# An antibody Fv against a YokE-like PH domain-containing protein

Target, the YokE-like PH domain-containing protein from Bacilli bacterium: MLVIIREELLKRVIKKNHLDPNSIMYKGVAFYQDHNITFLYVITPEELVLSDGKKINKKINLDLISEISIKQIDDLTYEVFICDKQKQIQERFILLDFEEFDKFFEGFKKSDFE

Starting Fv, numbered sequentially along each chain: VH: QVQLVQSGAEVKKPGSSVKVSCKASGGSLSSYVLSWVRQAPGQGLEWMGWIISKSGLTNYAQKFQGRVIITADESSNTAYMELNSLKSEDTAVYYCAKGLNPTKKSSSSLLPLVFDIWGQGTMVTVSS VL: DIVLTQTPLSLPVSLGDQASISCRSSQSLELSVPETFVHWYLQKPGQSPKLLIYKDSDRASGVPDRFSGSGSGTDFTLKISRVEAEDLGVYFCSQLNDLLRVTFGAGTKLELK

Predicted structure:
Amino acid sequence: MLVIIREELLKRVIKKNHLDPNSIMYKGVAFYQDHNITFLYVITPEELVLSDGKKINKKINLDLISEISIKQIDDLTYEVFICDKQKQIQERFILLDFEEFDKFFEGFKKSDFE
Amino acid sequence: QVQLVQSGAEVKKPGSSVKVSCKASGGSLSSYVLSWVRQAPGQGLEWMGWIISKSGLTNYAQKFQGRVIITADESSNTAYMELNSLKSEDTAVYYCAKGLNPTKKSSSSLLPLVFDIWGQGTMVTVSS
Amino acid sequence: DIVLTQTPLSLPVSLGDQASISCRSSQSLELSVPETFVHWYLQKPGQSPKLLIYKDSDRASGVPDRFSGSGSGTDFTLKISRVEAEDLGVYFCSQLNDLLRVTFGAGTKLELK
Repeated sequence: MLVIIREELLKRVIKKNHLDPNSIMYKGVAFYQDHNITFLYVITPEELVLSDGKKINKKINLDLISEISIKQIDDLTYEVFICDKQKQIQERFILLDFEEFDKFFEGFKKSDFE
Repeated sequence: QVQLVQSGAEVKKPGSSVKVSCKASGGSLSSYVLSWVRQAPGQGLEWMGWIISKSGLTNYAQKFQGRVIITADESSNTAYMELNSLKSEDTAVYYCAKGLNPTKKSSSSLLPLVFDIWGQGTMVTVSS
Repeated sequence: DIVLTQTPLSLPVSLGDQASISCRSSQSLELSVPETFVHWYLQKPGQSPKLLIYKDSDRASGVPDRFSGSGSGTDFTLKISRVEAEDLGVYFCSQLNDLLRVTFGAGTKLELK
């Protein structure tokens, strides 16, 4: 199931992060649990972008990611943990709709075996 | 059947805080998204925020960000809504409401934001 | 933020009339989902709201088939084919705002002439 994303919100995230709209492969809504903060994840061939187009604007180069861990907390929620190869970048966020992110995760797993 | 029973009416002074409880029975609080919705006298419904009790995940309406705290206690099967820095405009009936449970065949994560069971409401009056 | 505009604000009827209530969204949620969903609630005097219709047209459990919902884009409608006394009250539409937040319309009061 696709998560509803407002066109205005996505346009703001694209503009703020200087993204090419045609390069976006996956997108969805995510949450930081400890801060009660909601944002978008946006995945391009090169980057994972975590942004609300305002206060939160993070970019993670996909080539630097060494581990993605996913834990289903309940029927509604999935916790995602991301760590880089130098273990200096750690991101943790929650998804209510995992289907779109899972498409990325399946591609990420296949590239690790090549 | 799930039932939601709320704490009793409260009278508060401006600048104070209120904490309203919502006890679930007939099902676990951890099985759904719980929302708080208020209604000022003679006015419409105003959504305040929701919680998923097991993860502790909350999401607040922008208007209440920084003033509202929604919590849940799984051991007592009770959710709470605390509203701080009360003003006379906060005089309202406060409802808790349960989202629909997703079915195995439903692909919509949006059903938990459709409110099928509501508490009886708690009147909070803010006056000097 | 999305504003939901309901019309009319008051709808006087006679029992047995057909009634139609409109809900219009100020913005579309169509970027990643081609459809938007509106949900409808009825609040009778002195009572908590009750879910009537969700996902535009799906009736909640126990809701009679005289209630129907339709719409697309930004324009949504709740229809009652034959108004009964138990249908009187205030009808609210709701829709997701951005970032999985909820918005309600201001309400439409269905009342006797």

All structures and binding effects described here are computational predictions, not measurements.

## Step 1

Heavy-chain L100M with light-chain E30L/L31Y is predicted to be neutral, so the starting design remains the baseline. In CDR-L1, L30 gains a backbone-to-backbone hydrogen bond with target E7, and Y31 reaches target I4 while keeping the leucine's contact with target R6. Heavy-chain position 100 makes no steady contact as either residue. Extra contacts alone evidently do not guarantee a gain.

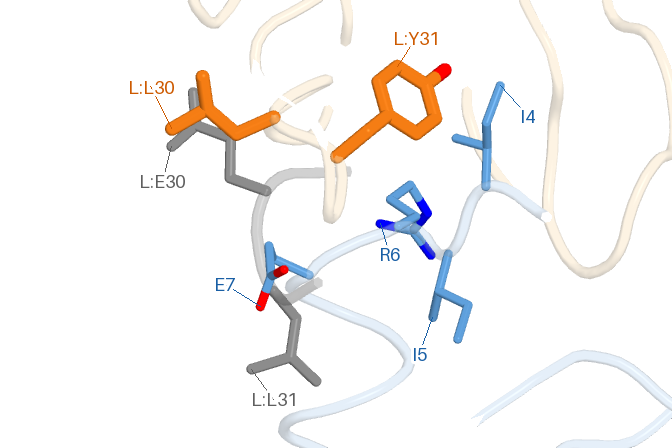
Light-chain E30L/L31Y beside target I4, I5, R6 and E7, with old side chains gray, new ones orange and target residues blue. The close-ups each come from a single predicted structure, whose polar contacts are dashed; the text counts only contacts that most of the models share.

## Step 2

With heavy-chain K54F/L110I and light-chain L99T, predicted affinity falls sharply. The variant cannot be placed reliably, so only the old contacts offer clues. Heavy-chain K54 hydrogen-bonded to the backbone of target I73, which a phenyl ring cannot do. Heavy-chain L110 lay against target I4, and light-chain L99 against target L9 and T38; β-branched replacements may fit these spots poorly.

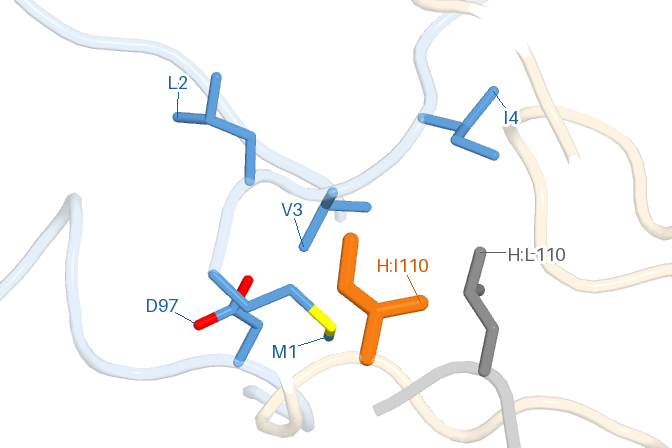
Heavy-chain L110I, overlaid on the earlier pose, near target M1, L2, V3, I4 and D97.

## Step 3

Heavy-chain L57G plus light-chain S32R/L99I is predicted to be strongly deleterious, and no dependable pose emerges. Glycine removes the CDR-H2 leucine that covered hydrophobic target F31 and I94. Arginine adds bulk where light-chain S32 grazed target V3, I4, I5 and K27, and light-chain position 99 changes shape. Any of these could be responsible.

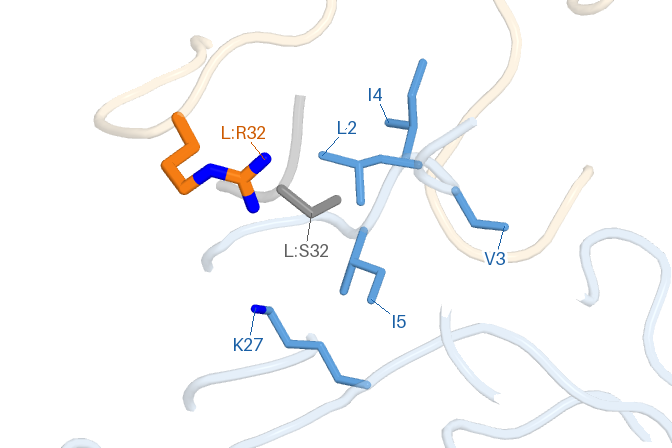
Light-chain S32R, overlaid on the earlier pose, near target V3, I4, I5 and K27.

## Step 4

Combining heavy-chain G56D/N59Q with light-chain L29R causes a large decrease in predicted affinity, leaving the binding mode uncertain. Light-chain L29 rested on target I4 and R6, so arginine may both spoil nonpolar packing and repel R6. The heavy-chain residues made only glancing contacts, G56 with target Q33 and N59 with target F31 and T38, but larger replacements might crowd them.

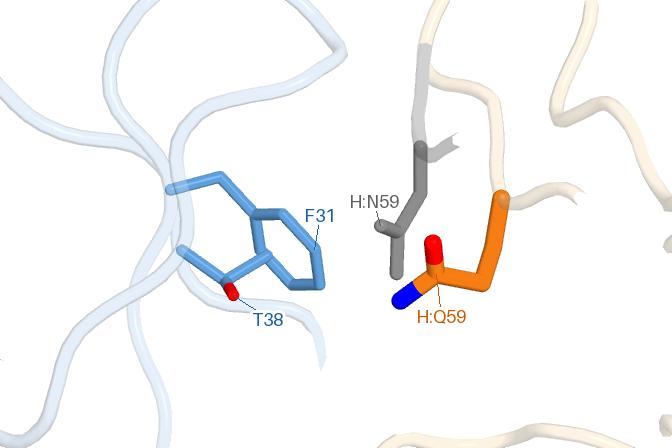
Heavy-chain N59Q with target F31 and T38.

## Step 5

Heavy-chain S107P with light-chain L31I/L99S underperforms in silico. Light-chain I31 contacts target E7 in place of R6. Light-chain S99 keeps target T38 and adds a backbone hydrogen bond to it, but loses target L9, suggesting that serine is too small for this hydrophobic contact. Heavy-chain P107, like the serine before it, only brushes target M1.

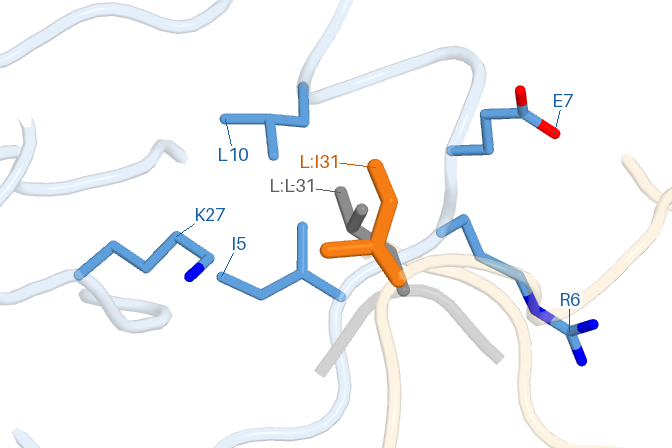
Light-chain L31I among target I5, R6, E7, L10 and K27.

## Step 6

Predicted affinity decreases with heavy-chain S55T/S107F/L110F. T55 retains the contacts with target Q33 and I73 and adds target T77, F107 reaches target L96, and F110 stays on target I4. Light-chain Q27 loses its hydrogen bond to target R6, but the light-chain L96 backbone gains one. These contacts do not explain the decline.

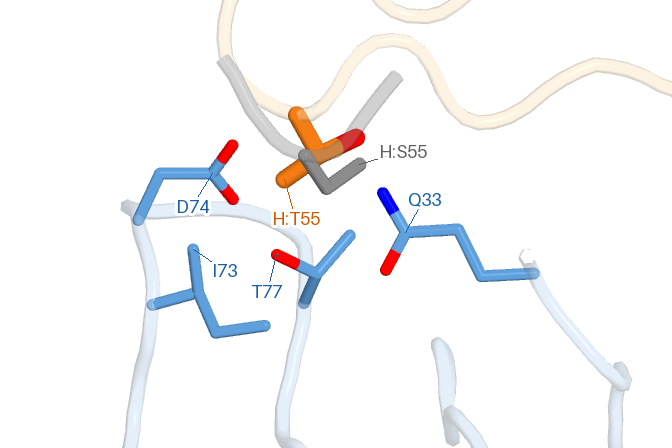
Heavy-chain S55T with target Q33, I73, D74 and T77.

## Step 7

Heavy-chain N59G/P112S together with light-chain L29D underperforms by a wide margin in silico, with no trustworthy pose. The heavy-chain mutations alter light contacts with target F31, T38 and L76, and may loosen the backbone. Aspartate could in principle pair with target R6, yet opposite charges at light-chain position 29 have now both accompanied large losses. Leucine's nonpolar packing may be what matters.

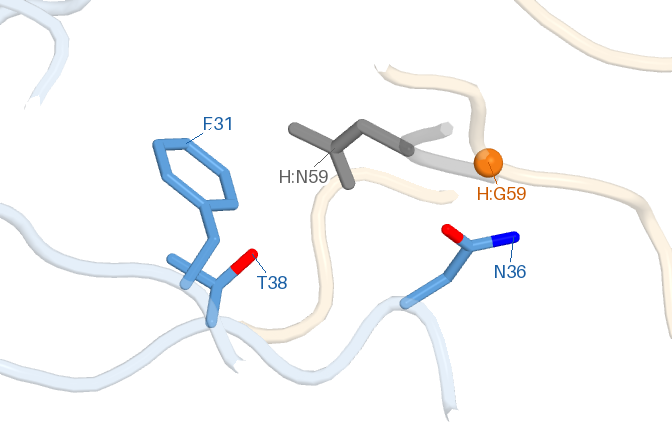
Heavy-chain N59G with target F31, N36 and T38.

## Step 8

With heavy-chain S31K/P112R and light-chain E30L, predicted affinity rises, and this variant becomes the baseline. In CDR-H3, R112 packs against target L76, which proline only skimmed; arginine's long aliphatic stem suits such a contact. Heavy-chain K31 has no steady partner. Light-chain L30 again bonds to the backbone of target E7, and heavy-chain S109 gains a hydrogen bond to target D97.

Since E30L was also in the neutral step 1, the heavy-chain pair may matter, but no mutation is isolated.

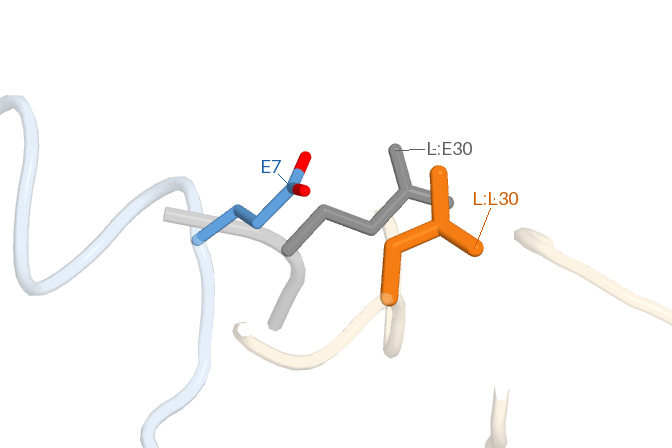
Light-chain E30L next to target E7.

## Step 9

Heavy-chain S109K with light-chain L31V/S32R is predicted to be deleterious. In the baseline, light-chain S32 hydrogen-bonds to the backbone of target V3 and I5, while light-chain L31 covers target I4, I5 and R6. Now the pose shifts: R32 has no steady contact, and V31 moves to target L10 and K27. Heavy-chain K109 loses the serine's hydrogen bond to target D97 and, despite its complementary charge, forms no salt bridge.

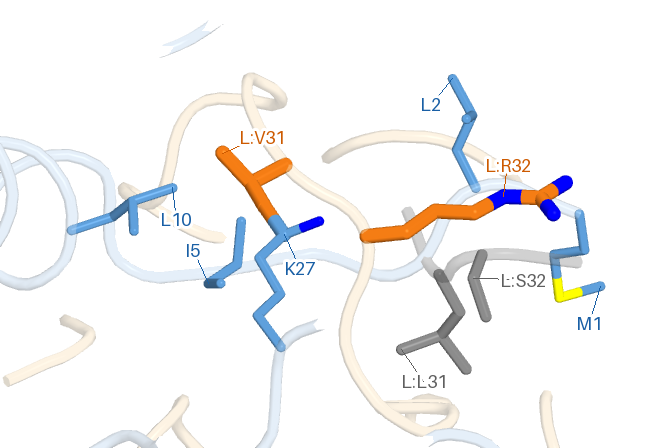
Light-chain L31V/S32R with target M1, L2, I5, L10 and K27.

## Step 10

Predicted affinity falls for heavy-chain I52K/P102V plus light-chain S32F. Light-chain F32 packs against target I5, L10 and K27 but gives up the serine's hydrogen bonds, probably a poor trade. Heavy-chain K52 leaves hydrophobic target L96 for target D74, T77 and the D75 backbone, while heavy-chain V102 just reaches target L76.

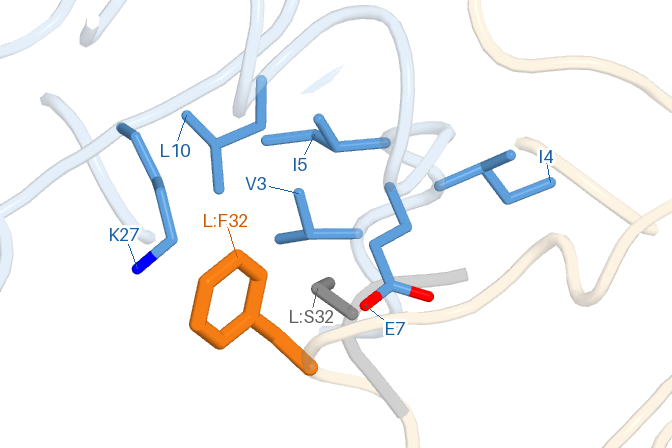
Light-chain S32F with target V3, I5, L10 and K27.

## Step 11

The heavy-chain mutations S30A/T58S/S109G lower predicted affinity. Position 30 stays without a steady contact, and position 58 remains at the fringe of target N36. The clearest local change is that G109, lacking a hydroxyl, loses the hydrogen bond to target D97. Heavy-chain S55 also loses its backbone bond to target Q33, so the cost may be shared.

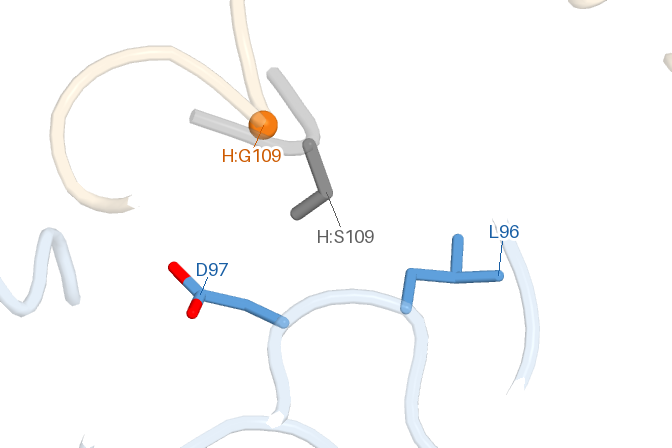
Heavy-chain S109G beside target L96 and D97.

## Step 12

Heavy-chain S108P/L110M with light-chain L99S underperforms the baseline in silico. Light-chain S99 keeps target T38 but loses target L9 and F39, echoing step 5. Heavy-chain M110 still meets target I4, and P108 gains target L2. Between them, S109 loses its bond to target D97, perhaps because proline reshapes the loop. The bond from light-chain L30 to target E7 also disappears.

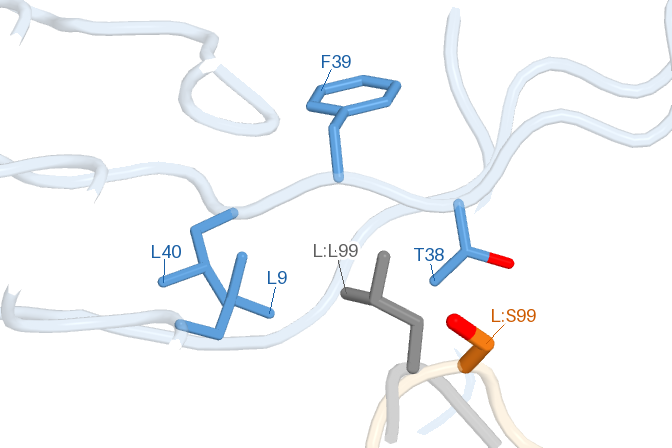
Light-chain L99S with target L9, T38, F39 and L40.

## Step 13

For heavy-chain G56L/N59H/S109D, predicted affinity decreases. D109 replaces a hydrogen bond to target D97 with a nearby like charge, a plausible source of repulsion. H59 packs against target N36 and T38, hydrogen-bonding to N36 where the asparagine bonded to T38. L56 gains little, remaining at the edge of target Q33.

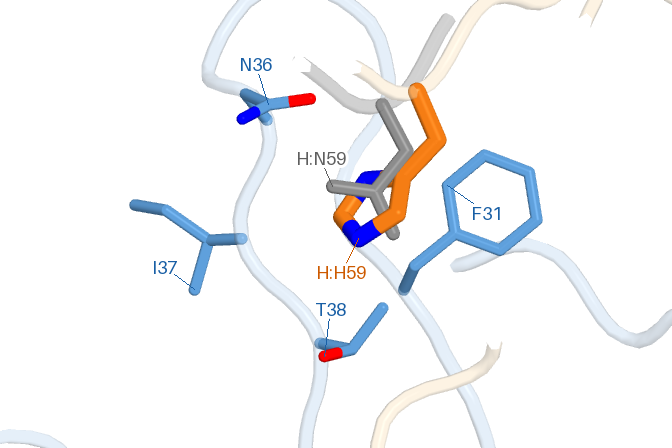
Heavy-chain N59H with target F31, N36, I37 and T38.

## Step 14

Heavy-chain V33I with light-chain Q27A/P34G is predicted to be beneficial and becomes the new baseline. Heavy-chain I33, one carbon larger than valine, just reaches target L76 and L96. Light-chain A27 gives up the hydrogen bond to target R6, which is apparently dispensable here, and light-chain position 34 has no steady contact before or after. Glycine might let CDR-L1 relax, but the contacts do not account for the gain.

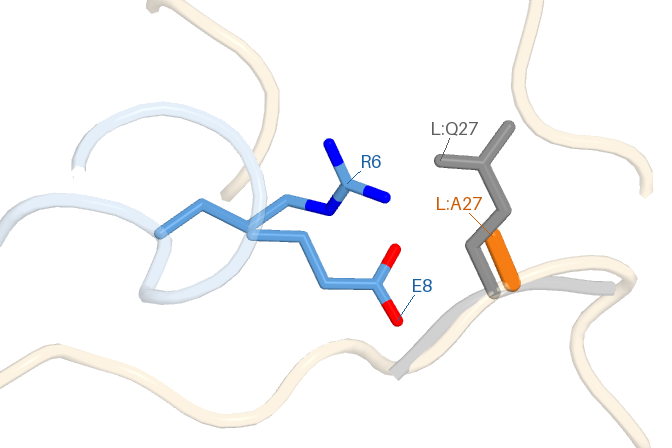
Light-chain Q27A near target R6 and E8.

## Step 15

Heavy-chain R112V combined with light-chain S32Y/R101L reduces predicted affinity. Heavy-chain V112 no longer contacts target L76, probably because it is too short. Light-chain Y32 keeps the backbone-to-backbone bond with target I5 and reaches target L10 and K27, but loses the serine's side-chain bonds. Light-chain L101 drops a marginal contact with target N36.

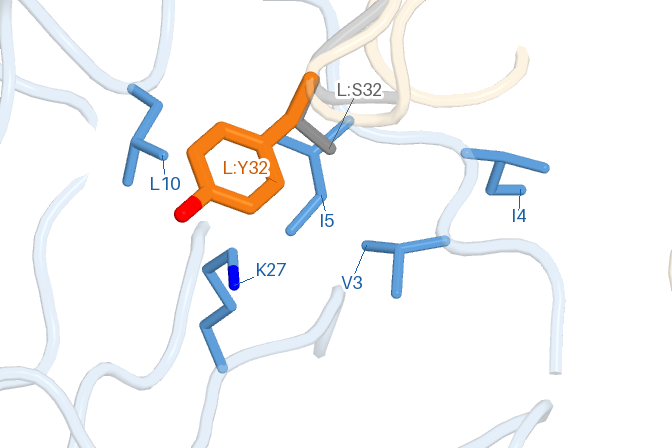
Light-chain S32Y with target V3, I4, I5, L10 and K27.

## The final design

The best design comes from step 14 and carries heavy-chain S31K/V33I/P112R and light-chain Q27A/E30L/P34G: VH: QVQLVQSGAEVKKPGSSVKVSCKASGGSLSKYILSWVRQAPGQGLEWMGWIISKSGLTNYAQKFQGRVIITADESSNTAYMELNSLKSEDTAVYYCAKGLNPTKKSSSSLLRLVFDIWGQGTMVTVSS VL: DIVLTQTPLSLPVSLGDQASISCRSSASLLLSVGETFVHWYLQKPGQSPKLLIYKDSDRASGVPDRFSGSGSGTDFTLKISRVEAEDLGVYFCSQLNDLLRVTFGAGTKLELK

Its predicted affinity is far higher than that of the starting Fv, although confidence in the modelled interface is moderate. In this model, heavy-chain K31 forms a salt bridge with target D75.

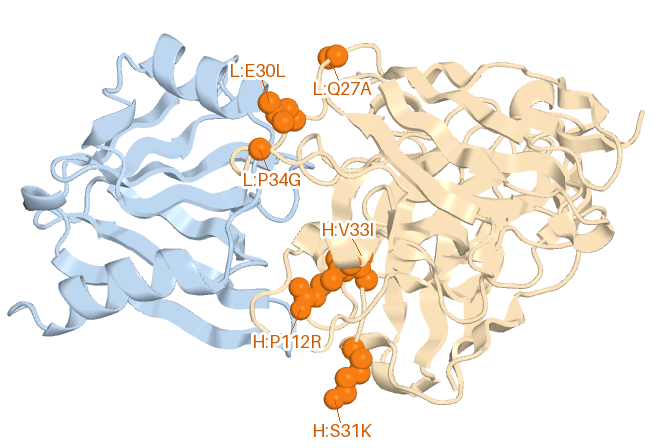
The final complex, with the target pale blue, the binder pale orange and side chains that differ from the start as orange spheres.

## What the predictions favor

Because mutations came in groups, these preferences are inferences. Along the target's N-terminal segment, the predictions favor backbone hydrogen bonds flanked by aliphatic packing. Light-chain L30 pairs with target E7, and a small hydroxyl at light-chain S32 engages target V3 and I5. Light-chain L31 and heavy-chain L110 cover target I4, while light-chain D98 supplies an acid for target R6.

The neighboring sheet favors hydrophobic partners: light-chain L99 on target T38 and helical L9, and light-chain L100 with heavy-chain W50 and L57 on target F31. Heavy-chain N59 adds a hydrogen bond to target T38.

Around target L76 and L96, the models favor nonpolar heavy-chain I52 and the long side chain of heavy-chain R112. The acidic residues nearby take heavy-chain K31 at target D75 and the small, neutral heavy-chain S109 at target D97.

The changes to avoid are bulk at light-chain 32, charge at light-chain 29, a smaller or β-branched residue at light-chain 99, and glycine or charge at heavy-chain 109. Each appeared only in variants with lower predicted affinity.